Target, the molybdopterin biosynthesis protein MoeB from Stappiaceae: MKISKLFSLFARFDRLSPGDAYEGSLRGDVTIIDVRTPNEWKATGSPKSSRRICQNDKDFEAAVLGLLEAAPDTTLALSCLSGSRAKSAARRLRKVGLTNLKIVEGGISKWVQGGLPVDT

Starting antibody Fv: VH: EVQLVESGAEVKKPGSSVKVSCMASGGTFSRLALSWVRQAPGQGLEWMGGIFALTGIINYAQKFQGRVTITADASTSTVYMELSSLRSEDTAVYYCARLVDSDNDDYPSAIMDVWGQGTTVTVSS VL: QSALTQPASLSGSPGQSITISCSGSSSNDAMDYAISWYQQHPGKAPKLIIYDNSKRPSGVSDRLSGSKSGTTASLTISGLQAEDEADYYCSSLSRSEVGVFGGGTKLTVL

In silico complex, binder last:
Amino acid sequence: MKISKLFSLFARFDRLSPGDAYEGSLRGDVTIIDVRTPNEWKATGSPKSSRRICQNDKDFEAAVLGLLEAAPDTTLALSCLSGSRAKSAARRLRKVGLTNLKIVEGGISKWVQGGLPVDT
Amino acid sequence: EVQLVESGAEVKKPGSSVKVSCMASGGTFSRLALSWVRQAPGQGLEWMGGIFALTGIINYAQKFQGRVTITADASTSTVYMELSSLRSEDTAVYYCARLVDSDNDDYPSAIMDVWGQGTTVTVSS
Amino acid sequence: QSALTQPASLSGSPGQSITISCSGSSSNDAMDYAISWYQQHPGKAPKLIIYDNSKRPSGVSDRLSGSKSGTTASLTISGLQAEDEADYYCSSLSRSEVGVFGGGTKLTVL
Repeated sequence: MKISKLFSLFARFDRLSPGDAYEGSLRGDVTIIDVRTPNEWKATGSPKSSRRICQNDKDFEAAVLGLLEAAPDTTLALSCLSGSRAKSAARRLRKVGLTNLKIVEGGISKWVQGGLPVDT
Repeated sequence: EVQLVESGAEVKKPGSSVKVSCMASGGTFSRLALSWVRQAPGQGLEWMGGIFALTGIINYAQKFQGRVTITADASTSTVYMELSSLRSEDTAVYYCARLVDSDNDDYPSAIMDVWGQGTTVTVSS
Repeated sequence: QSALTQPASLSGSPGQSITISCSGSSSNDAMDYAISWYQQHPGKAPKLIIYDNSKRPSGVSDRLSGSKSGTTASLTISGLQAEDEADYYCSSLSRSEVGVFGGGTKLTVL
């Protein structure tokens, strides 16, 4: 079955389990972005090796694009508390031309439940 | 706010080609995804193809594959649709429309929220 | 064959409610995705009136409502007025094409 490349602009986002996202980040294949607020970061920490870029910042898209200058082929895996904000953030990034986007399933909640390391 | 303005009406002979333009204003052209939709007299809407201006990614409807070409010119904020080997059945109004996604996490969607005024193309000998 | 099936015509009297159906064919994936609805008056471009199955763009009357259940989407127009007389198209996407339209429904207000 042929899938239109234009379809990908409107398709659902693929998900990564926290474990797969973590392993990918260690290999350099995945860049995890914690899109939550600074207060949430302070309260829980963030997924190990993640980049902290709040989706409410007016410069959100520009900050994410800046990450790709150093690693243009990386998969961007967006993480929030449980998943819904990460999907909203991914849609905003897709609207500025990014296509290699995935959602960290269950966000920081599932990350911690899985025993994965957290940066404070 | 995005607005789409199409080129003027065309009268063409069978076997020729037509190139309709769609000029976008009021937004960021590189973020524009745009589709072409036609409507023959008394008939329904028919999707012809679409383009994402930033990357040049294109999708054509199977019915028009091989006859339709969609291009974008960022310097003039204009998207073009060219239909070749025209037949009388190609007499129609040709619309451009902005493709956007919704913010719905549960259902993928593509919607056409802004439309050009339409370009009438008449194919007659 | 259209991927989305609508009745060709419907009619109603001023003040009544009517419902326009939109259903998918078993041969495509159009009903796996969100449905939008377009209203078109004679000589005019289509106008988006419902997206994401049930949401209204700014400026669209709350007399128009959409829903989707199973393999059927519905557009309901309550309190029919003369201005509602138009053609209505449901639309979705598919993996092979990002624009899929139903055949259209001509609504007459008598």

The site combines the target's N-terminal stretch, including hydrophobic Leu6, Phe7, Leu9 and Phe10, with a helix bearing Lys87, Arg91, Lys95 and Val96. Antibody residues are marked VH or VL, and unmarked residues belong to the target. Numbering runs sequentially along each chain and follows no antibody scheme.

All structures and binding effects here are computed, and none has been tested experimentally. Each trial alters the parent sequence, meaning the best design so far.

Trial 1 is VH Asp101Leu, in CDR-H3, where the aspartate lies against Phe10 and forms salt bridges with Arg91 and Lys95. The computed result is weaker binding. The variant cannot be placed reliably on the target, so its contacts are unknown, but losing a negative charge beside basic residues is a likely cause.

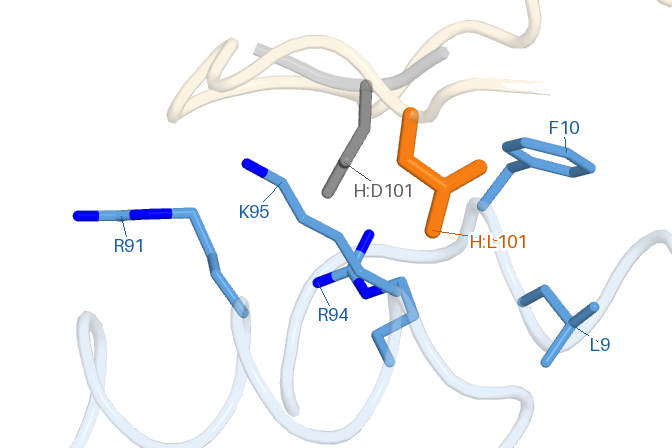
VH Asp101Leu near Phe10, Arg91 and Lys95, with the old side chain gray, the new one orange and target residues blue. In every panel, a dashed line is a polar contact in that particular model; the description keeps to bonds found in a majority of the models.

Trial 2, VH Asp105Glu, lengthens a CDR-H3 side chain that touches Lys87 and pairs with Arg91. According to the model, this likely diminishes binding. No dependable complex emerges. Since the charge is conserved, side-chain shape or loop conformation may matter here.

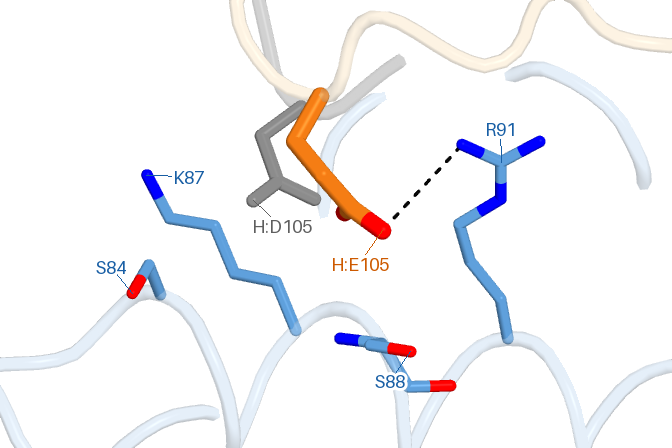
VH Asp105Glu with Lys87 and Arg91.

Trial 3, VH Asp101Lys, reverses the charge of the residue contacting Phe10, Arg91 and Lys95. With lysine introduced, predicted affinity falls. The binding geometry is uncertain, though repulsion from the basic helix is plausible.

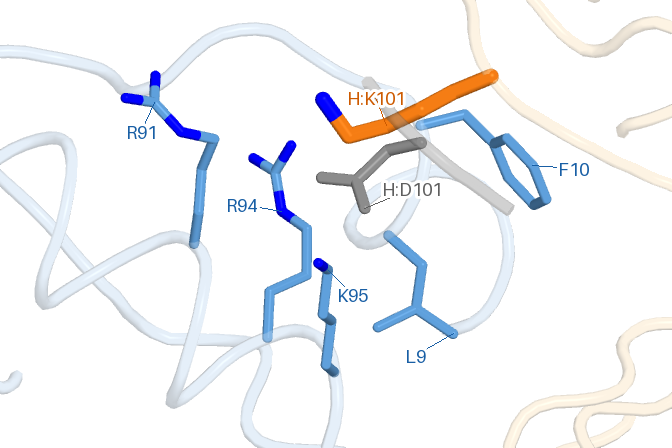
VH Asp101Lys with Phe10, Arg91 and Lys95.

Trial 4, VH Asp101Phe, puts an aromatic ring in place of the same aspartate, next to Phe10 and the basic helix. The modelled interface is likely worse than that of the parent sequence, and no clear arrangement is found. Extra hydrophobic surface apparently cannot replace a small acidic group here.

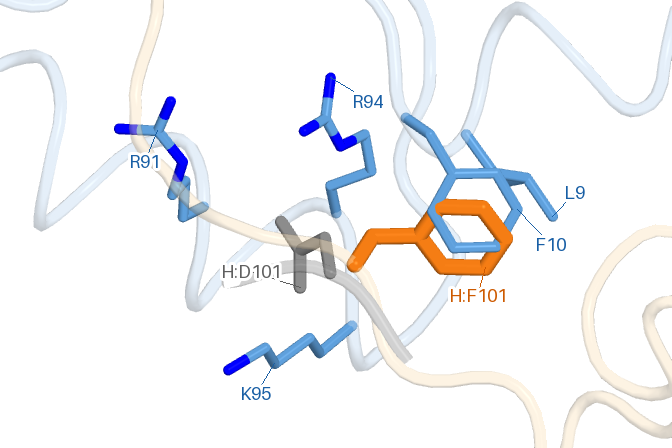
VH Asp101Phe, overlaid on the parent's pose, with Phe10, Arg91 and Lys95.

Trial 5 is VH Ala33Trp, at a CDR-H1 alanine with no consistent target contact. The variant is predicted to bind less strongly than the parent sequence. Its placement is unresolved, and the indole may simply be too large for the available space.

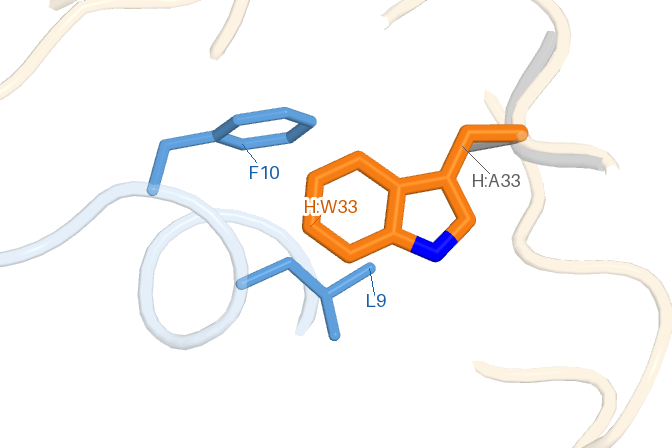
VH Ala33Trp, overlaid on the parent's pose, with Leu9 and Phe10.

Trial 6 is VH Arg31Ser/Phe52Trp. The CDR-H1 arginine rests against Val96, and the CDR-H2 phenylalanine against Leu9. Judged against the parent sequence, the pair leaves predicted binding about the same and is not kept. VH Ser31 has no lasting contact, while VH Trp52 retains Leu9 and reaches Arg94, Lys95 and Gly97. A gain may offset a loss, but neither change is tested alone.

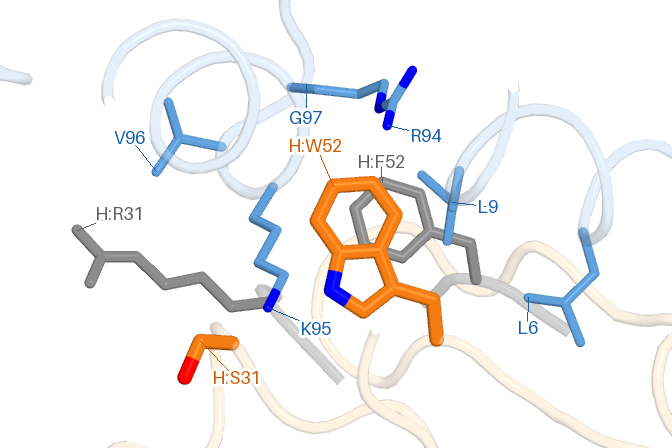
VH Arg31Ser/Phe52Trp with Leu9, Arg94, Lys95, Val96 and Gly97.

Trial 7, VH Ala33Val, gives a small branched side chain to the CDR-H1 position that lacks a steady contact. Computed binding is far tighter, and the change enters the parent sequence. The valine meets Leu6. Elsewhere, VL Leu93 gains contact with Phe10, and VH Asp106 loses a backbone hydrogen bond to Arg12. Valine probably fills space beside the hydrophobic helix that alanine leaves empty and tryptophan overfills.

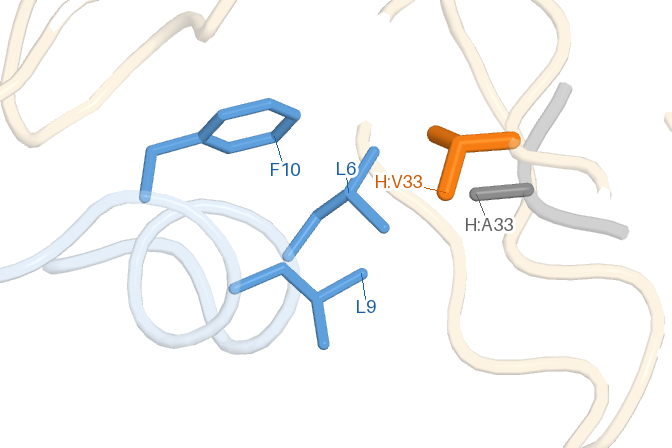
VH Ala33Val with Leu6, Leu9 and Phe10.

Trial 8 is VH Val33Tyr/VL Ser96Arg. The valine contacts Leu6, while the CDR-L3 serine only grazes Lys2 and Ser4. The model suggests that the pair greatly diminishes binding, and it offers no trustworthy complex. Crowding by tyrosine would agree with the tryptophan result, although an arginine near Lys2 could also contribute.

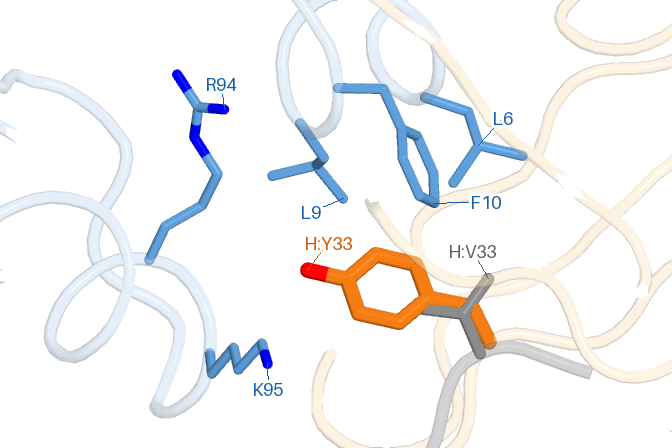
VH Val33Tyr with Leu6, Leu9 and Phe10.

Trial 9, VH Asp103Gly, removes a CDR-H3 side chain that forms a salt bridge with Arg91 in the current parent sequence. Predicted affinity holds roughly steady, and the parent stays as it is. Glycine hardly reaches Arg91, and VH Asp105 gains a salt bridge with Lys87. The VH Val33 contact with Leu6 and the VH Asn104 backbone hydrogen bond to Arg91 both disappear. This aspartate seems dispensable, perhaps because neighbouring acids compensate.

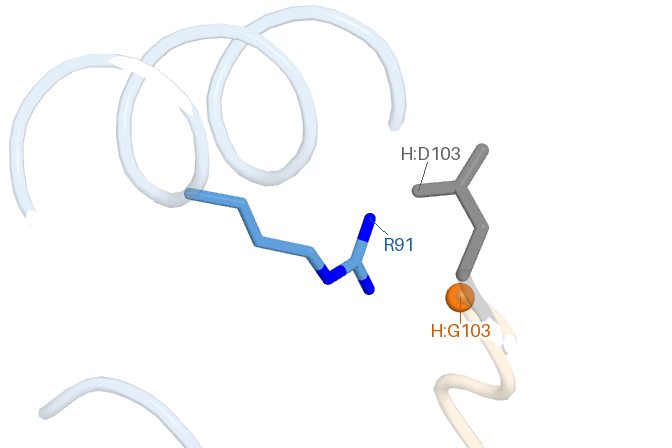
VH Asp103Gly with Arg91.

Trial 10 is VH Ile51Val/Ala110Leu. The CDR-H2 isoleucine brushes Leu6, and the CDR-H3 alanine sits against Phe10. The predicted interface is worse than that of the parent sequence. Both new residues keep those contacts, but VH Asp101 takes over a salt bridge with Arg91 from VH Asp105, and VH Asp106 regains its backbone hydrogen bond to Arg12. The larger leucine may shift the loop, though the contacts do not clearly explain the decline.

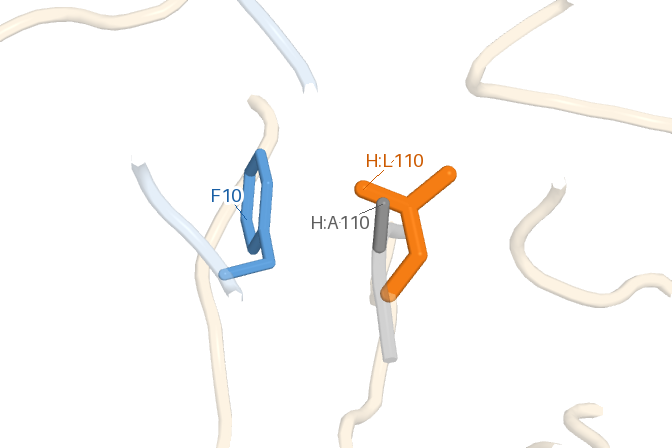
VH Ala110Leu with Phe10.

Trial 11, VH Ile51Gly/Asp101Ala, trims the isoleucine at the edge of Leu6 and the aspartate lying against Phe10. This variant is expected to bind far less strongly than the parent sequence. Its contacts cannot be assigned. The result fits the other replacements of VH Asp101, but glycine could also loosen CDR-H2.

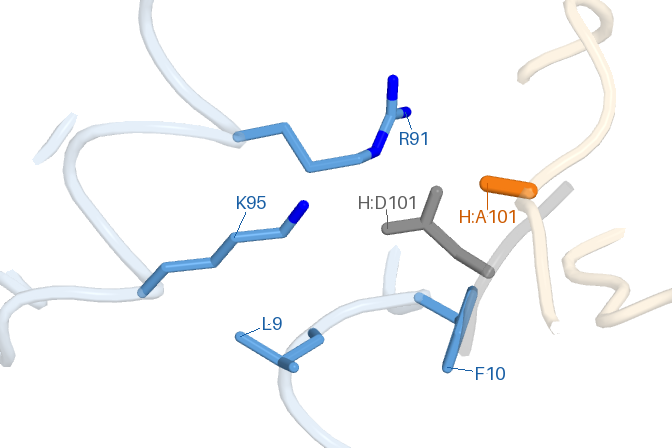
VH Asp101Ala with Phe10, Arg91 and Lys95.

Trial 12 is VH Asp103Gly/Asp105Met. Both aspartates pair with Arg91, and VH Asp105 also touches Lys87. Relative to the parent sequence, the pair improves predicted binding, and both changes are carried forward. The glycine only skims Arg91, while the methionine lies against Phe13, Lys87 and Arg91. VH Asp101 gains packing and a salt bridge with Arg91, VH Asp106 pairs with Lys87, and VH Asn104 loses its backbone hydrogen bond to Arg91.

Because the glycine alone is about neutral, methionine probably supplies the gain, possibly helped by a more flexible loop. Its pliable, nonpolar side chain suits Phe13 and the aliphatic stems of the basic residues in a way that glutamate may not.

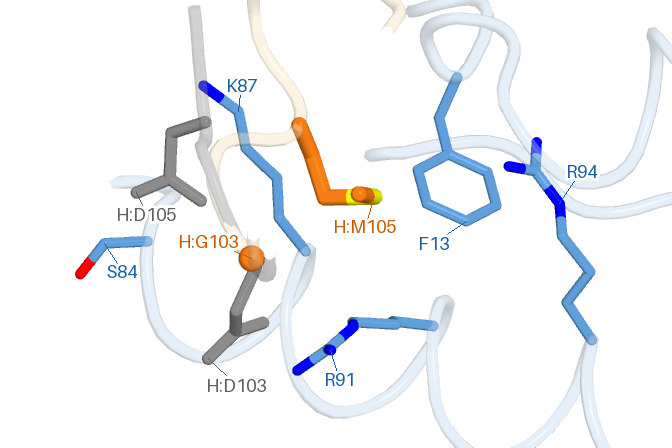
VH Asp103Gly/Asp105Met with Phe13, Lys87 and Arg91.

Trial 13 is VH Leu54Val/Ser109Pro. The CDR-H2 leucine contacts Val96, and the CDR-H3 serine lightly touches Phe10. Computed binding is far weaker, with no well-defined complex. Valine may fall short of Val96, proline may distort the loop, or both.

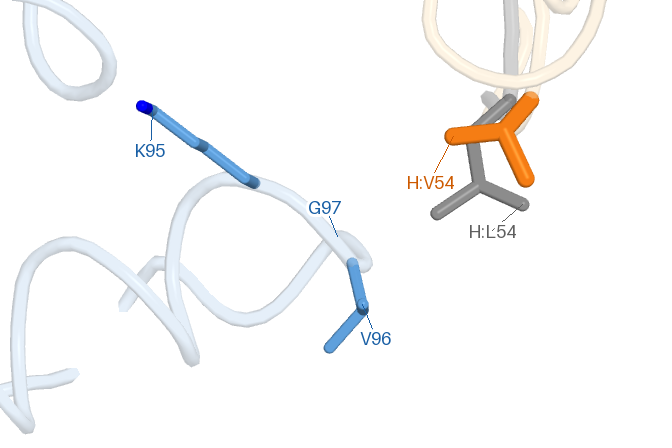
VH Leu54Val with Lys95, Val96 and Gly97.

Trial 14 is VH Asp101Gln/VL Arg95Ser. The aspartate packs and pairs with Arg91. The CDR-L3 arginine lies along Ile3 and Phe7 and shares a backbone-to-backbone hydrogen bond with Ser4. The model indicates that the pair sharply diminishes binding, and it leaves the geometry unsettled. Glutamine cannot form the salt bridge and serine offers little packing surface, so either could be responsible.

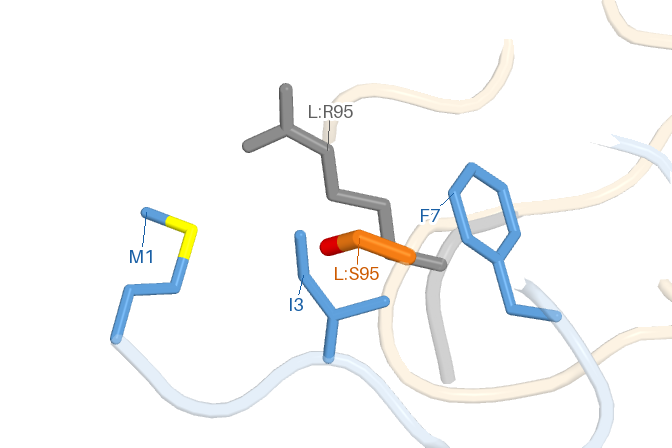
VL Arg95Ser with Met1, Ile3 and Phe7.

Trial 15, VH Tyr107Leu, replaces a CDR-H3 tyrosine in marginal contact with Arg12. With leucine in place, predicted affinity rises, and the change is kept. The leucine makes no persistent target contact, and VH Met105 loses its contact with Lys87. The contacts do not explain this gain.

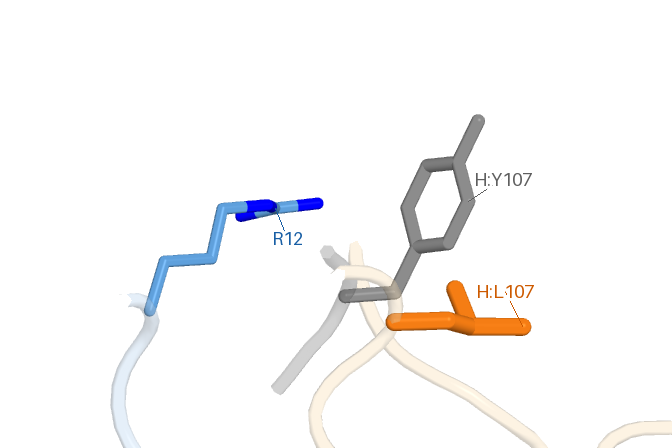
VH Tyr107Leu with Arg12.

The best design overall carries VH Ala33Val/Asp103Gly/Asp105Met/Tyr107Leu, with VL unchanged. Its interface is modelled with confidence, and it is predicted to bind far better than the starting antibody.

Final sequence: VH: EVQLVESGAEVKKPGSSVKVSCMASGGTFSRLVLSWVRQAPGQGLEWMGGIFALTGIINYAQKFQGRVTITADASTSTVYMELSSLRSEDTAVYYCARLVDSGNMDLPSAIMDVWGQGTTVTVSS VL: QSALTQPASLSGSPGQSITISCSGSSSNDAMDYAISWYQQHPGKAPKLIIYDNSKRPSGVSDRLSGSKSGTTASLTISGLQAEDEADYYCSSLSRSEVGVFGGGTKLTVL

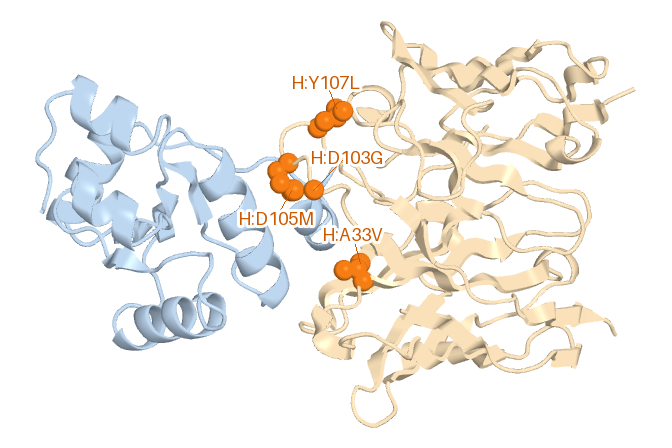
The whole final complex, with the target pale blue, the antibody pale orange and side chains that differ from the start as orange spheres.

The predictions favor close, largely hydrophobic packing around the target's N-terminal helix. In the final design, VH Ile57, VH Asn59 and VL Val98 cover Leu6, while VL Tyr33, VL Leu93, VL Arg95 and VL Val98 surround Phe7. VH Phe52 meets Leu9, and VH Ala110 and VL Leu93 meet Phe10. A small branched residue is preferred at VH position 33, although the valine's contact with Leu6 does not persist in the final model.

Along the basic helix, the predictions favor selectively placed acids. Aspartate at VH position 101 pairs with Arg91, and every variant replacing it fares worse, while VH Asp106 pairs with Lys87. VH position 103 tolerates glycine, and alongside it VH position 105 does better with a flexible nonpolar side chain reaching Phe13. Leucine is preferred to tyrosine at VH position 107.

The modelled results argue against large aromatics at VH position 33, neutral or positive residues at VH position 101, and glutamate at VH position 105. Shortening VH Ile51, VH Leu54 or VL Arg95, enlarging VH Ala110, and introducing VH Pro109 or VL Arg96 also warrant caution, though each appears only within an unfavorable pair of changes.